The target is nucleoid-associated protein NMS_2522 from Flavobacteriaceae.

Target sequence: MLGDMMGMMGKLKETQQKVEDTKKRMSTVLIDEKSSDGLINITVTADRQIKTIEIADELLEDKEQLEDYLILNLNKALNRASEIYDKEVAAVASEGMPNIPGMDMFK

Starting nanobody, numbered sequentially along the chain: EVQLVESGGGLVQPGGSLTLSCAASGSLDNAVFLAWYRQAPGKKRELVAGILFGDVIKYMDSVKGRFTISRDNAKNSVYLQMNSLRAEDTAVYYCTALVADEELGKVPLYWGQGTLVTVSS

Backbone model:
């Protein structure tokens, strides 16, 4: 078929470039994680760099409470970042793959 | 052309650990997909863990947190660390690689012969 004239090698090289481009883009994707009471707001990138931490004055009154809020919300933000990163990169990578059993795991 | 040889299987108690190794006869530098599959008696072969384009790692749900896939390019090897083993993990485990072969102009999918893991009291 004329639409299938690109060889497997060329398709994989193109996919590799798309994967690298997607990884670079992840450093610009921002994720905001705010506690349910609004007392802390954390911004990270999808490639797991912490950009900002905004803390309400109320939390500054209790060191242990602040530490607990930081641990909880930083972990939540970083886990969300990892989920977005993995989903975006896996989608691009799997699109260029041949039919292999179980490849749906990456979609 | 690449040959894959698995080792490290055996009999282990529930809760135990095993490390599976897969040695390749050639370079895995051009491998776009490295994986472990398993096949239990009477069941279809299933993907356990894979590395896609050297960076994207995924696990089947039932092994997440217990199994770790890794590779050592210097040794042309792929590993599966299996912890907290359960009876349901009993299967023949196969190493798999999708490697670009410039001489053939193809990207063949290679399979190893399998190594048996038995988890039993």
């Amino acid at each position: 078929m004329l639409g299938d004239m690109m060889g497997m090698m060329g398709k994989l090289k193109e996919t590799q470039q798309k994967v690298e481009d997607t990884k670079k883009r992840m450093s610009t994707v921002l994720i905001d994680e705010k506690s349910s009471d609004g007392l802390i707001n954390i911004t990270v990138t999808a490639d797991r760099q912490i950009k900002t931490i905004e803390i309400a004055d109320e939390l500054l009154e209790d060191k242990e409470q602040l530490e607990d809020y930081l641990i909880l919300n930083l972990n939540k933000a970083l886990n969300r970042a990892s989920e977005i990163y993995d989903k975006e990169v896996a989608a691009v990578a799997s699109e260029g793959m041949p039919n292999i059993p179980g490849m749906d795991m990456f979609k | 052309e690449v040959q894959l040889v698995e080792s490290g299987g055996g009999l282990v108690q529930p809760g135990g650990s095993l490390t599976l190794s897969c040695a390749a006869s050639g370079s895995l530098d051009n491998a776009v997909f490295l994986a472990w599959y398993r096949q239990a008696p009477g069941k279809k072969r299933e993907l356990v863990a894979g590395i896609l384009f050297g960076d994207v790692i995924k696990y089947m749900d039932s092994v997440k947190g217990r199994f770790t896939i890794s590779r050592d390019n210097a040794k042309n090897s792929v590993y599966l660390q299996m912890n907290s083993l359960r009876a349901e993990d009993t299967a023949v485990y196969y190493c798999t690689a999708l490697v670009a072969d410039e001489e053939l102009g193809k990207v063949p999918l290679y399979w190893g012969q399998g190594t048996l893991v038995t988890v039993s009291s």

The structures here are computed rather than measured, so every effect on binding is a prediction.

Round 1 makes E102F in the nanobody's CDR3, and the modelled interaction stays about as strong. The glutamate only grazes target M9, whereas the ring lies against both M9 and K13. Meanwhile binder A100 loses its own contact with M9, so the mutation may just trade one piece of packing for another. The starting design remains the template.

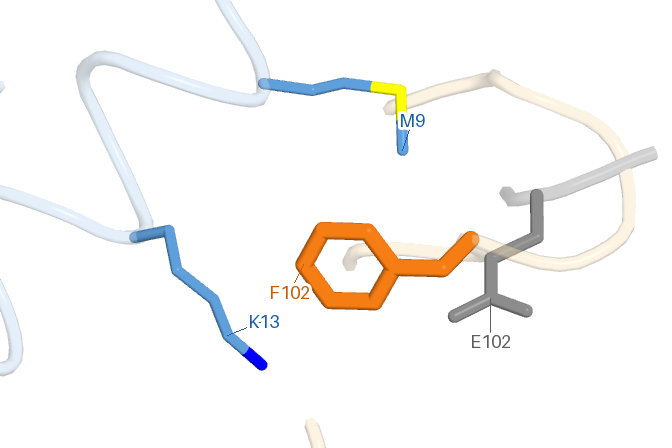
E102F beside target M9 and K13, with the old side chain in gray, the new one in orange and target residues in blue. Dashes in these pictures mark polar contacts in a single prediction; the text counts only contacts that most of the models share.

Round 2 tries F53V in CDR2, with little effect on predicted binding. The phenylalanine spans target T15, Q16, A93 and M97, while valine reaches only T15. The loop's other contacts shift, perhaps in compensation: binder D55 loses its salt bridge to target K23, but the G54 backbone gains a hydrogen bond to that lysine.

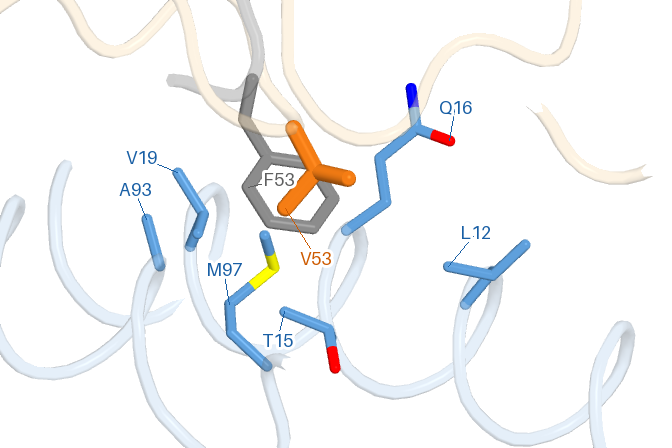
F53V among target T15, Q16, A93 and M97.

In round 3, the CDR2 mutation K58R is predicted to improve binding. Arginine keeps the lysine's packing against target M105 and F106 and adds a salt bridge to D86, on a target helix. Its longer reach and broad guanidinium group probably let it meet the acid without leaving the hydrophobic pair. K58R joins the template.

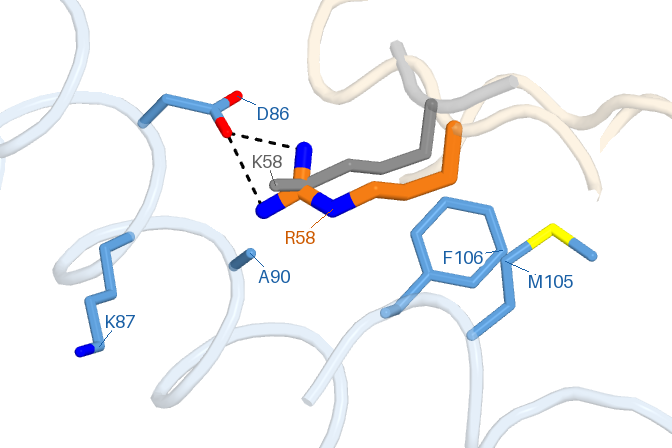
K58R with target D86, M105 and F106.

Round 4 shortens a CDR3 acid with E102D, and predicted binding holds level. In this template E102 rests on target M9; the aspartate instead forms a salt bridge with target K13. An exposed ion pair competes with water, so it may be worth no more than the packing it replaces. The template keeps E102.

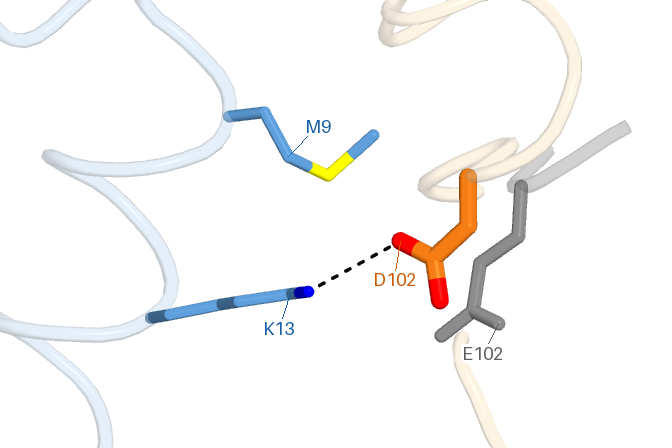
E102D with target M9 and K13.

G105D, in round 5, leaves the modelled interaction much as it was. This CDR3 glycine brushes target M5 and M9, and the aspartate only brushes M9. The new charge finds no partner and appears simply to be tolerated at the rim.

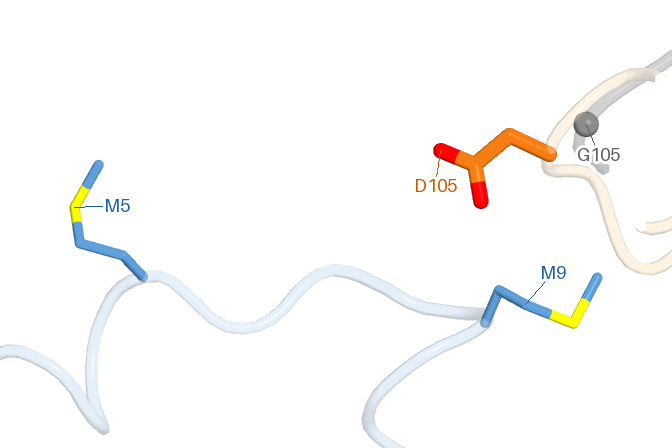
G105D near target M5 and M9.

Round 6 reverses the neighbouring charge with K106E, and the prediction hardly moves. Lysine and glutamate both make only glancing contact with target M9, which suggests that the target senses little of the charge here.

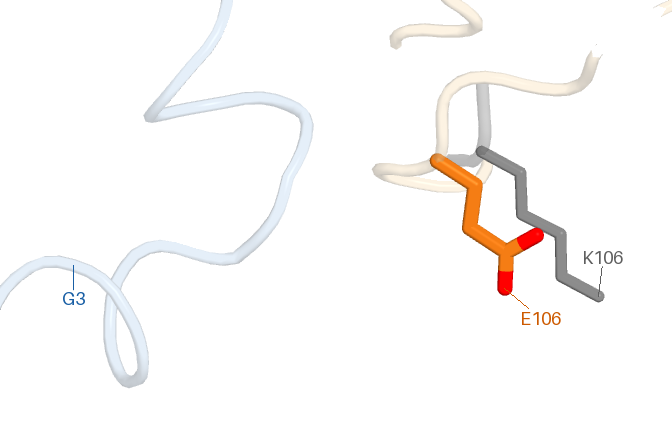
K106E with target G3.

Round 7 returns to CDR2 with F53L, which is predicted neither to improve nor to impair binding. Leucine holds on to target A93 but gives up the ring's packing on T15, Q16 and M97. Those contacts apparently contribute less than their extent suggests. F53 stays in the template.

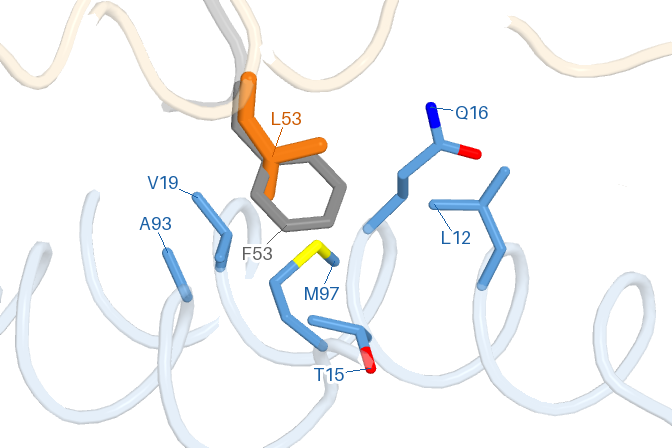
F53L among target T15, Q16, A93 and M97.

With I51D in round 8, the modelled interaction is essentially unchanged. Either side chain at this CDR2 position merely skims target F106. Elsewhere, binder D55 gains packing on target K23 and binder V32 loses it on target L12. Replacing a hydrophobic residue with an acid could matter for the nanobody's fold, but that is a separate question.

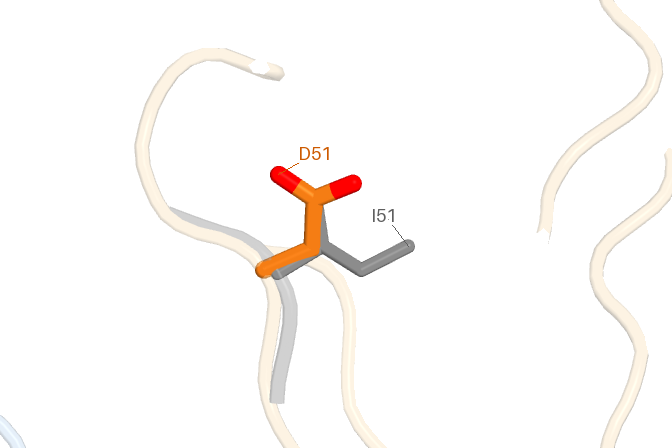
I51D, with no target residue close enough to be drawn.

Round 9 puts an aromatic ring at the same site, I51Y, and predicted binding stays level. Despite its size, tyrosine engages target F106 no better than isoleucine, although neighbouring binder L52 picks up target M103. Position 51 seems to have little direct role in recognition.

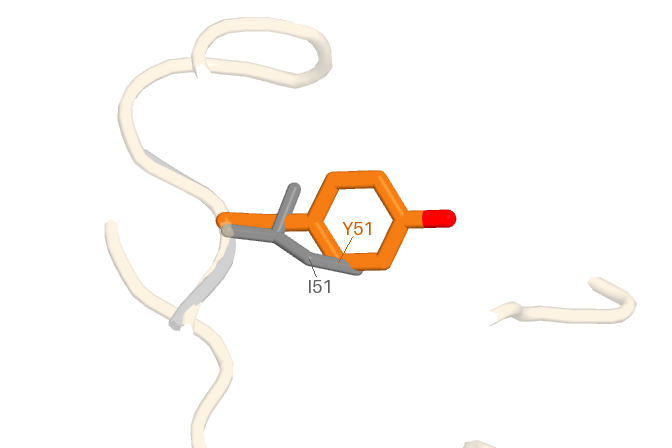
I51Y, with no target residue within drawing distance.

Round 10 brings P108L in CDR3 and no appreciable change in modelled strength. Neither residue has a lasting contact with the target. Binder D55 gains packing on target K23 and a hydrogen bond to Y85, and binder L98 reaches target I100, but these indirect additions bring no clear benefit.

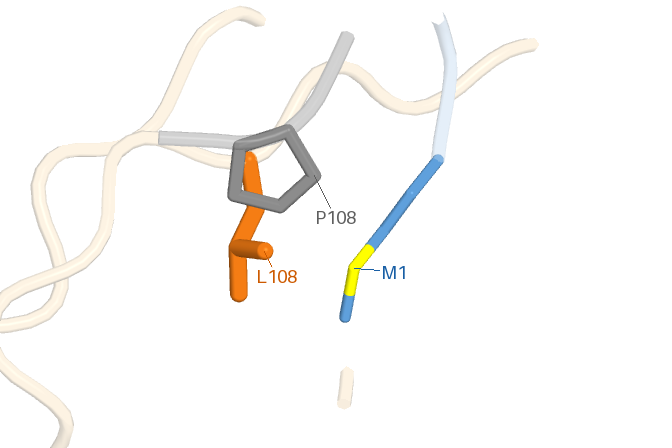
P108L with target M1.

In round 11, F53M is predicted to bind about as well as the template. The flexible methionine retains target T15 and A93 while letting go of Q16 and M97. As with valine and leucine, partial coverage of this patch seems to be enough.

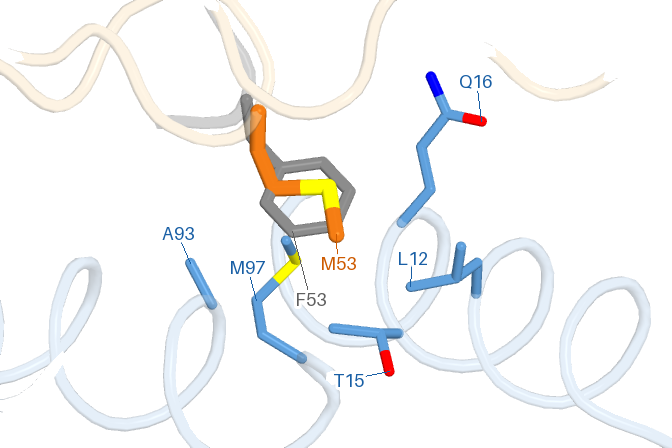
F53M among target T15, Q16, A93 and M97.

Round 12 makes L109V in CDR3, and the modelled interaction gets weaker. Neither side chain touches the target consistently, so the effect is presumably indirect. Binder V32 loses target L12 and binder L52 loses target S94, while F53 gains target V19. A shorter, beta-branched residue near the base of CDR3 may support the loops differently, but the contacts do not settle the cause. The template retains L109.

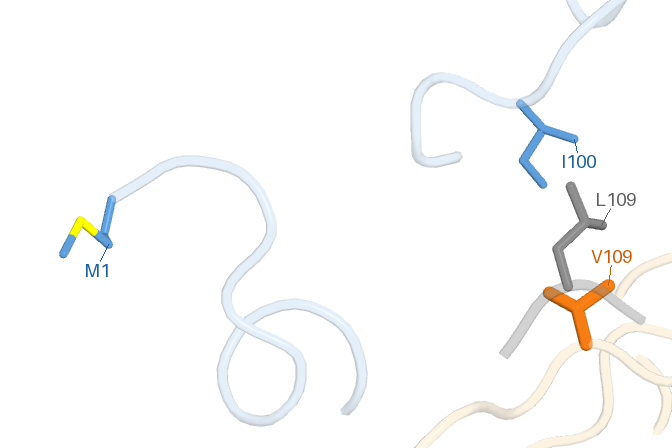
L109V with target M1 and I100.

R58Q follows in round 13, with predicted binding about the same. Glutamine gives up the salt bridge to target D86 and the packing on M105, and sits against A90 and F106 instead. Several other contacts rearrange: binder L47 moves from target M105 to F106, binder V56 gains target A93, and binder F33 loses target F106. The salt bridge thus looks dispensable when other packing can stand in. R58 stays.

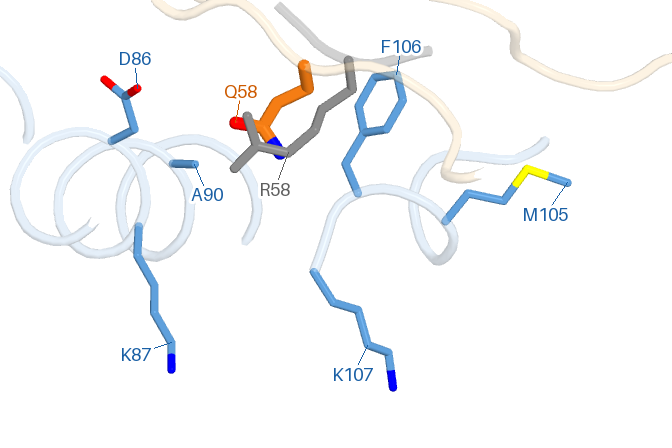
R58Q with target D86, A90, M105 and F106.

Round 14 tests F53S, and the modelled interaction gets neither stronger nor weaker. The small, polar serine loses the ring's packing and has only faint contact with target Q16 and A93. In CDR3, L98 gains target M97 and E102 gains target K13, which may offset the loss. Position 53 does not seem to require even a hydrophobic residue. The template still carries only K58R.

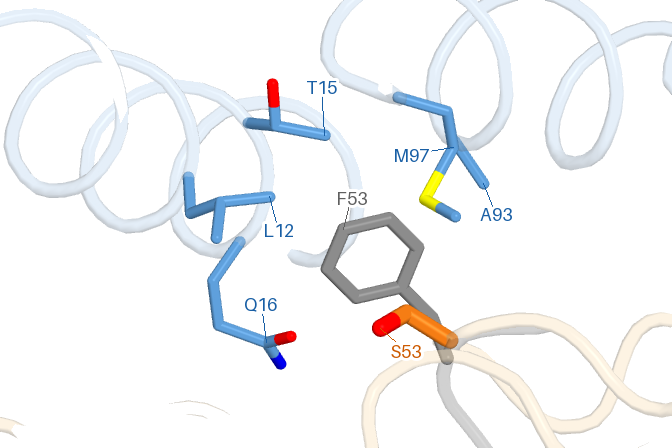
F53S among target T15, Q16, A93 and M97.

Round 15 introduces A100M in CDR3, and the modelled interaction gets stronger. Alanine reaches only target M9, while methionine covers both M9 and L12, about a helical turn apart. A long, flexible, nonpolar side chain plausibly buries more of this greasy helix face. Binder L52 also gains target M103, and the improvement comes despite binder D55 now lying near the like-charged target E20. A100M is carried forward alongside K58R.

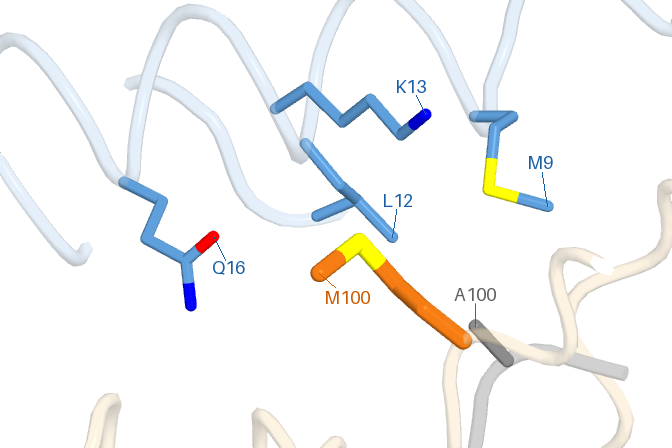
A100M with target M9, L12, K13 and Q16.

In round 16, R58Y is predicted to impair binding severely. Tyrosine still lies against target M105 and F106 but cannot form the salt bridge to D86. Binder L47 shifts from target M105 to F106, and binder L52 loses target S94. Glutamine showed these same changes at little cost, albeit before A100M, so they cannot be the whole explanation. Perhaps the rigid ring fits poorly where a flexible polar chain can adjust. The template keeps R58.

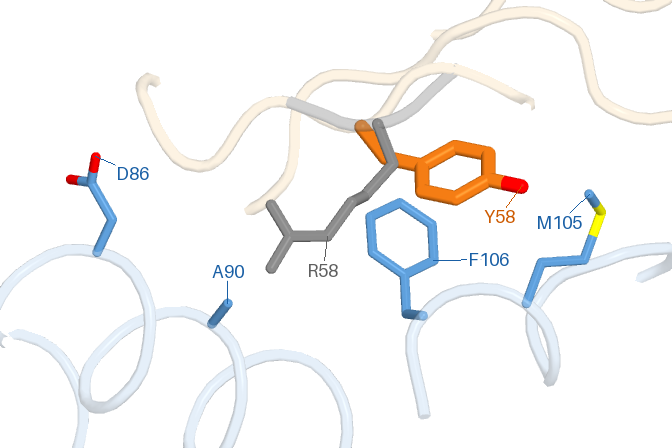
R58Y with target D86, A90, M105 and F106.

Round 17 repeats K106E, now with M100 present, and predicted binding is again about level. Both side chains do no more than graze target M9, consistent with a peripheral position, and the mutation is not kept.

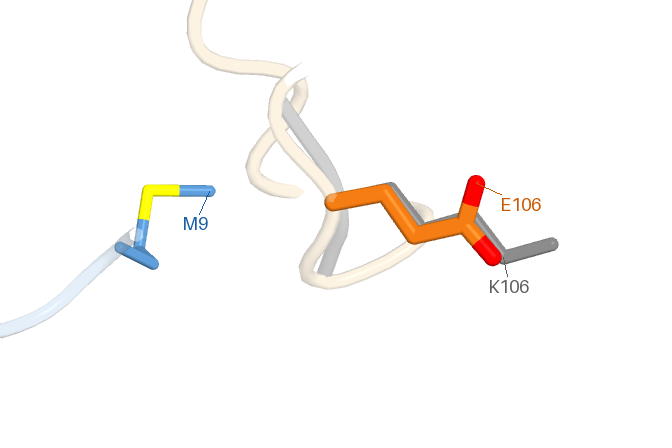
K106E with target M9.

The best design carries K58R and A100M. It is predicted to bind far better than the starting nanobody, with moderate confidence in the modelled interface.

Its sequence: EVQLVESGGGLVQPGGSLTLSCAASGSLDNAVFLAWYRQAPGKKRELVAGILFGDVIRYMDSVKGRFTISRDNAKNSVYLQMNSLRAEDTAVYYCTALVMDEELGKVPLYWGQGTLVTVSS

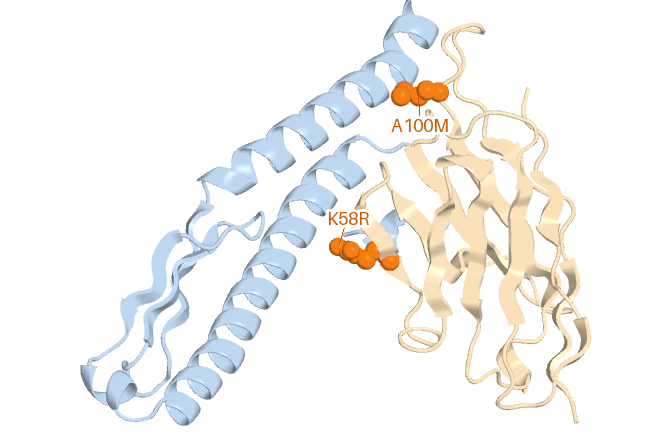
The final complex, with the target in pale blue, the binder in pale orange and the side chains from K58R and A100M as orange spheres.

The predictions favor a binder that covers this target's methionine-rich hydrophobic surface and places charges at the edges. Binder F33, L52 and V56 supply aromatic and aliphatic packing across target V89, A90, A93, M97, I100, M103 and F106. The framework takes part too: Y37 hydrogen-bonds to the backbone of target P101, and L47 lies on target G102 and M105. In CDR3, L98 meets target P98, and V107 covers target M8, M9 and L12. None of these binder positions is mutated here, so their importance is inferred from contacts alone. Binder D55 and E102 add salt bridges to target K23 and K13, respectively.

The predicted gains come from extending side chains that already touch the target. Binder position 100 favors a long hydrophobic residue such as methionine, reaching target M9 and L12. Position 58 favors arginine, which spans target D86, M105 and F106, with glutamine doing about as well. Binder positions 51, 53, 102, 105, 106 and 108 accept the substitutions tried without clear gain, even though F53 looks well packed. The changes to avoid, as modelled, are tyrosine at 58 above all, and valine in place of L109, despite that leucine having no steady contact with the target.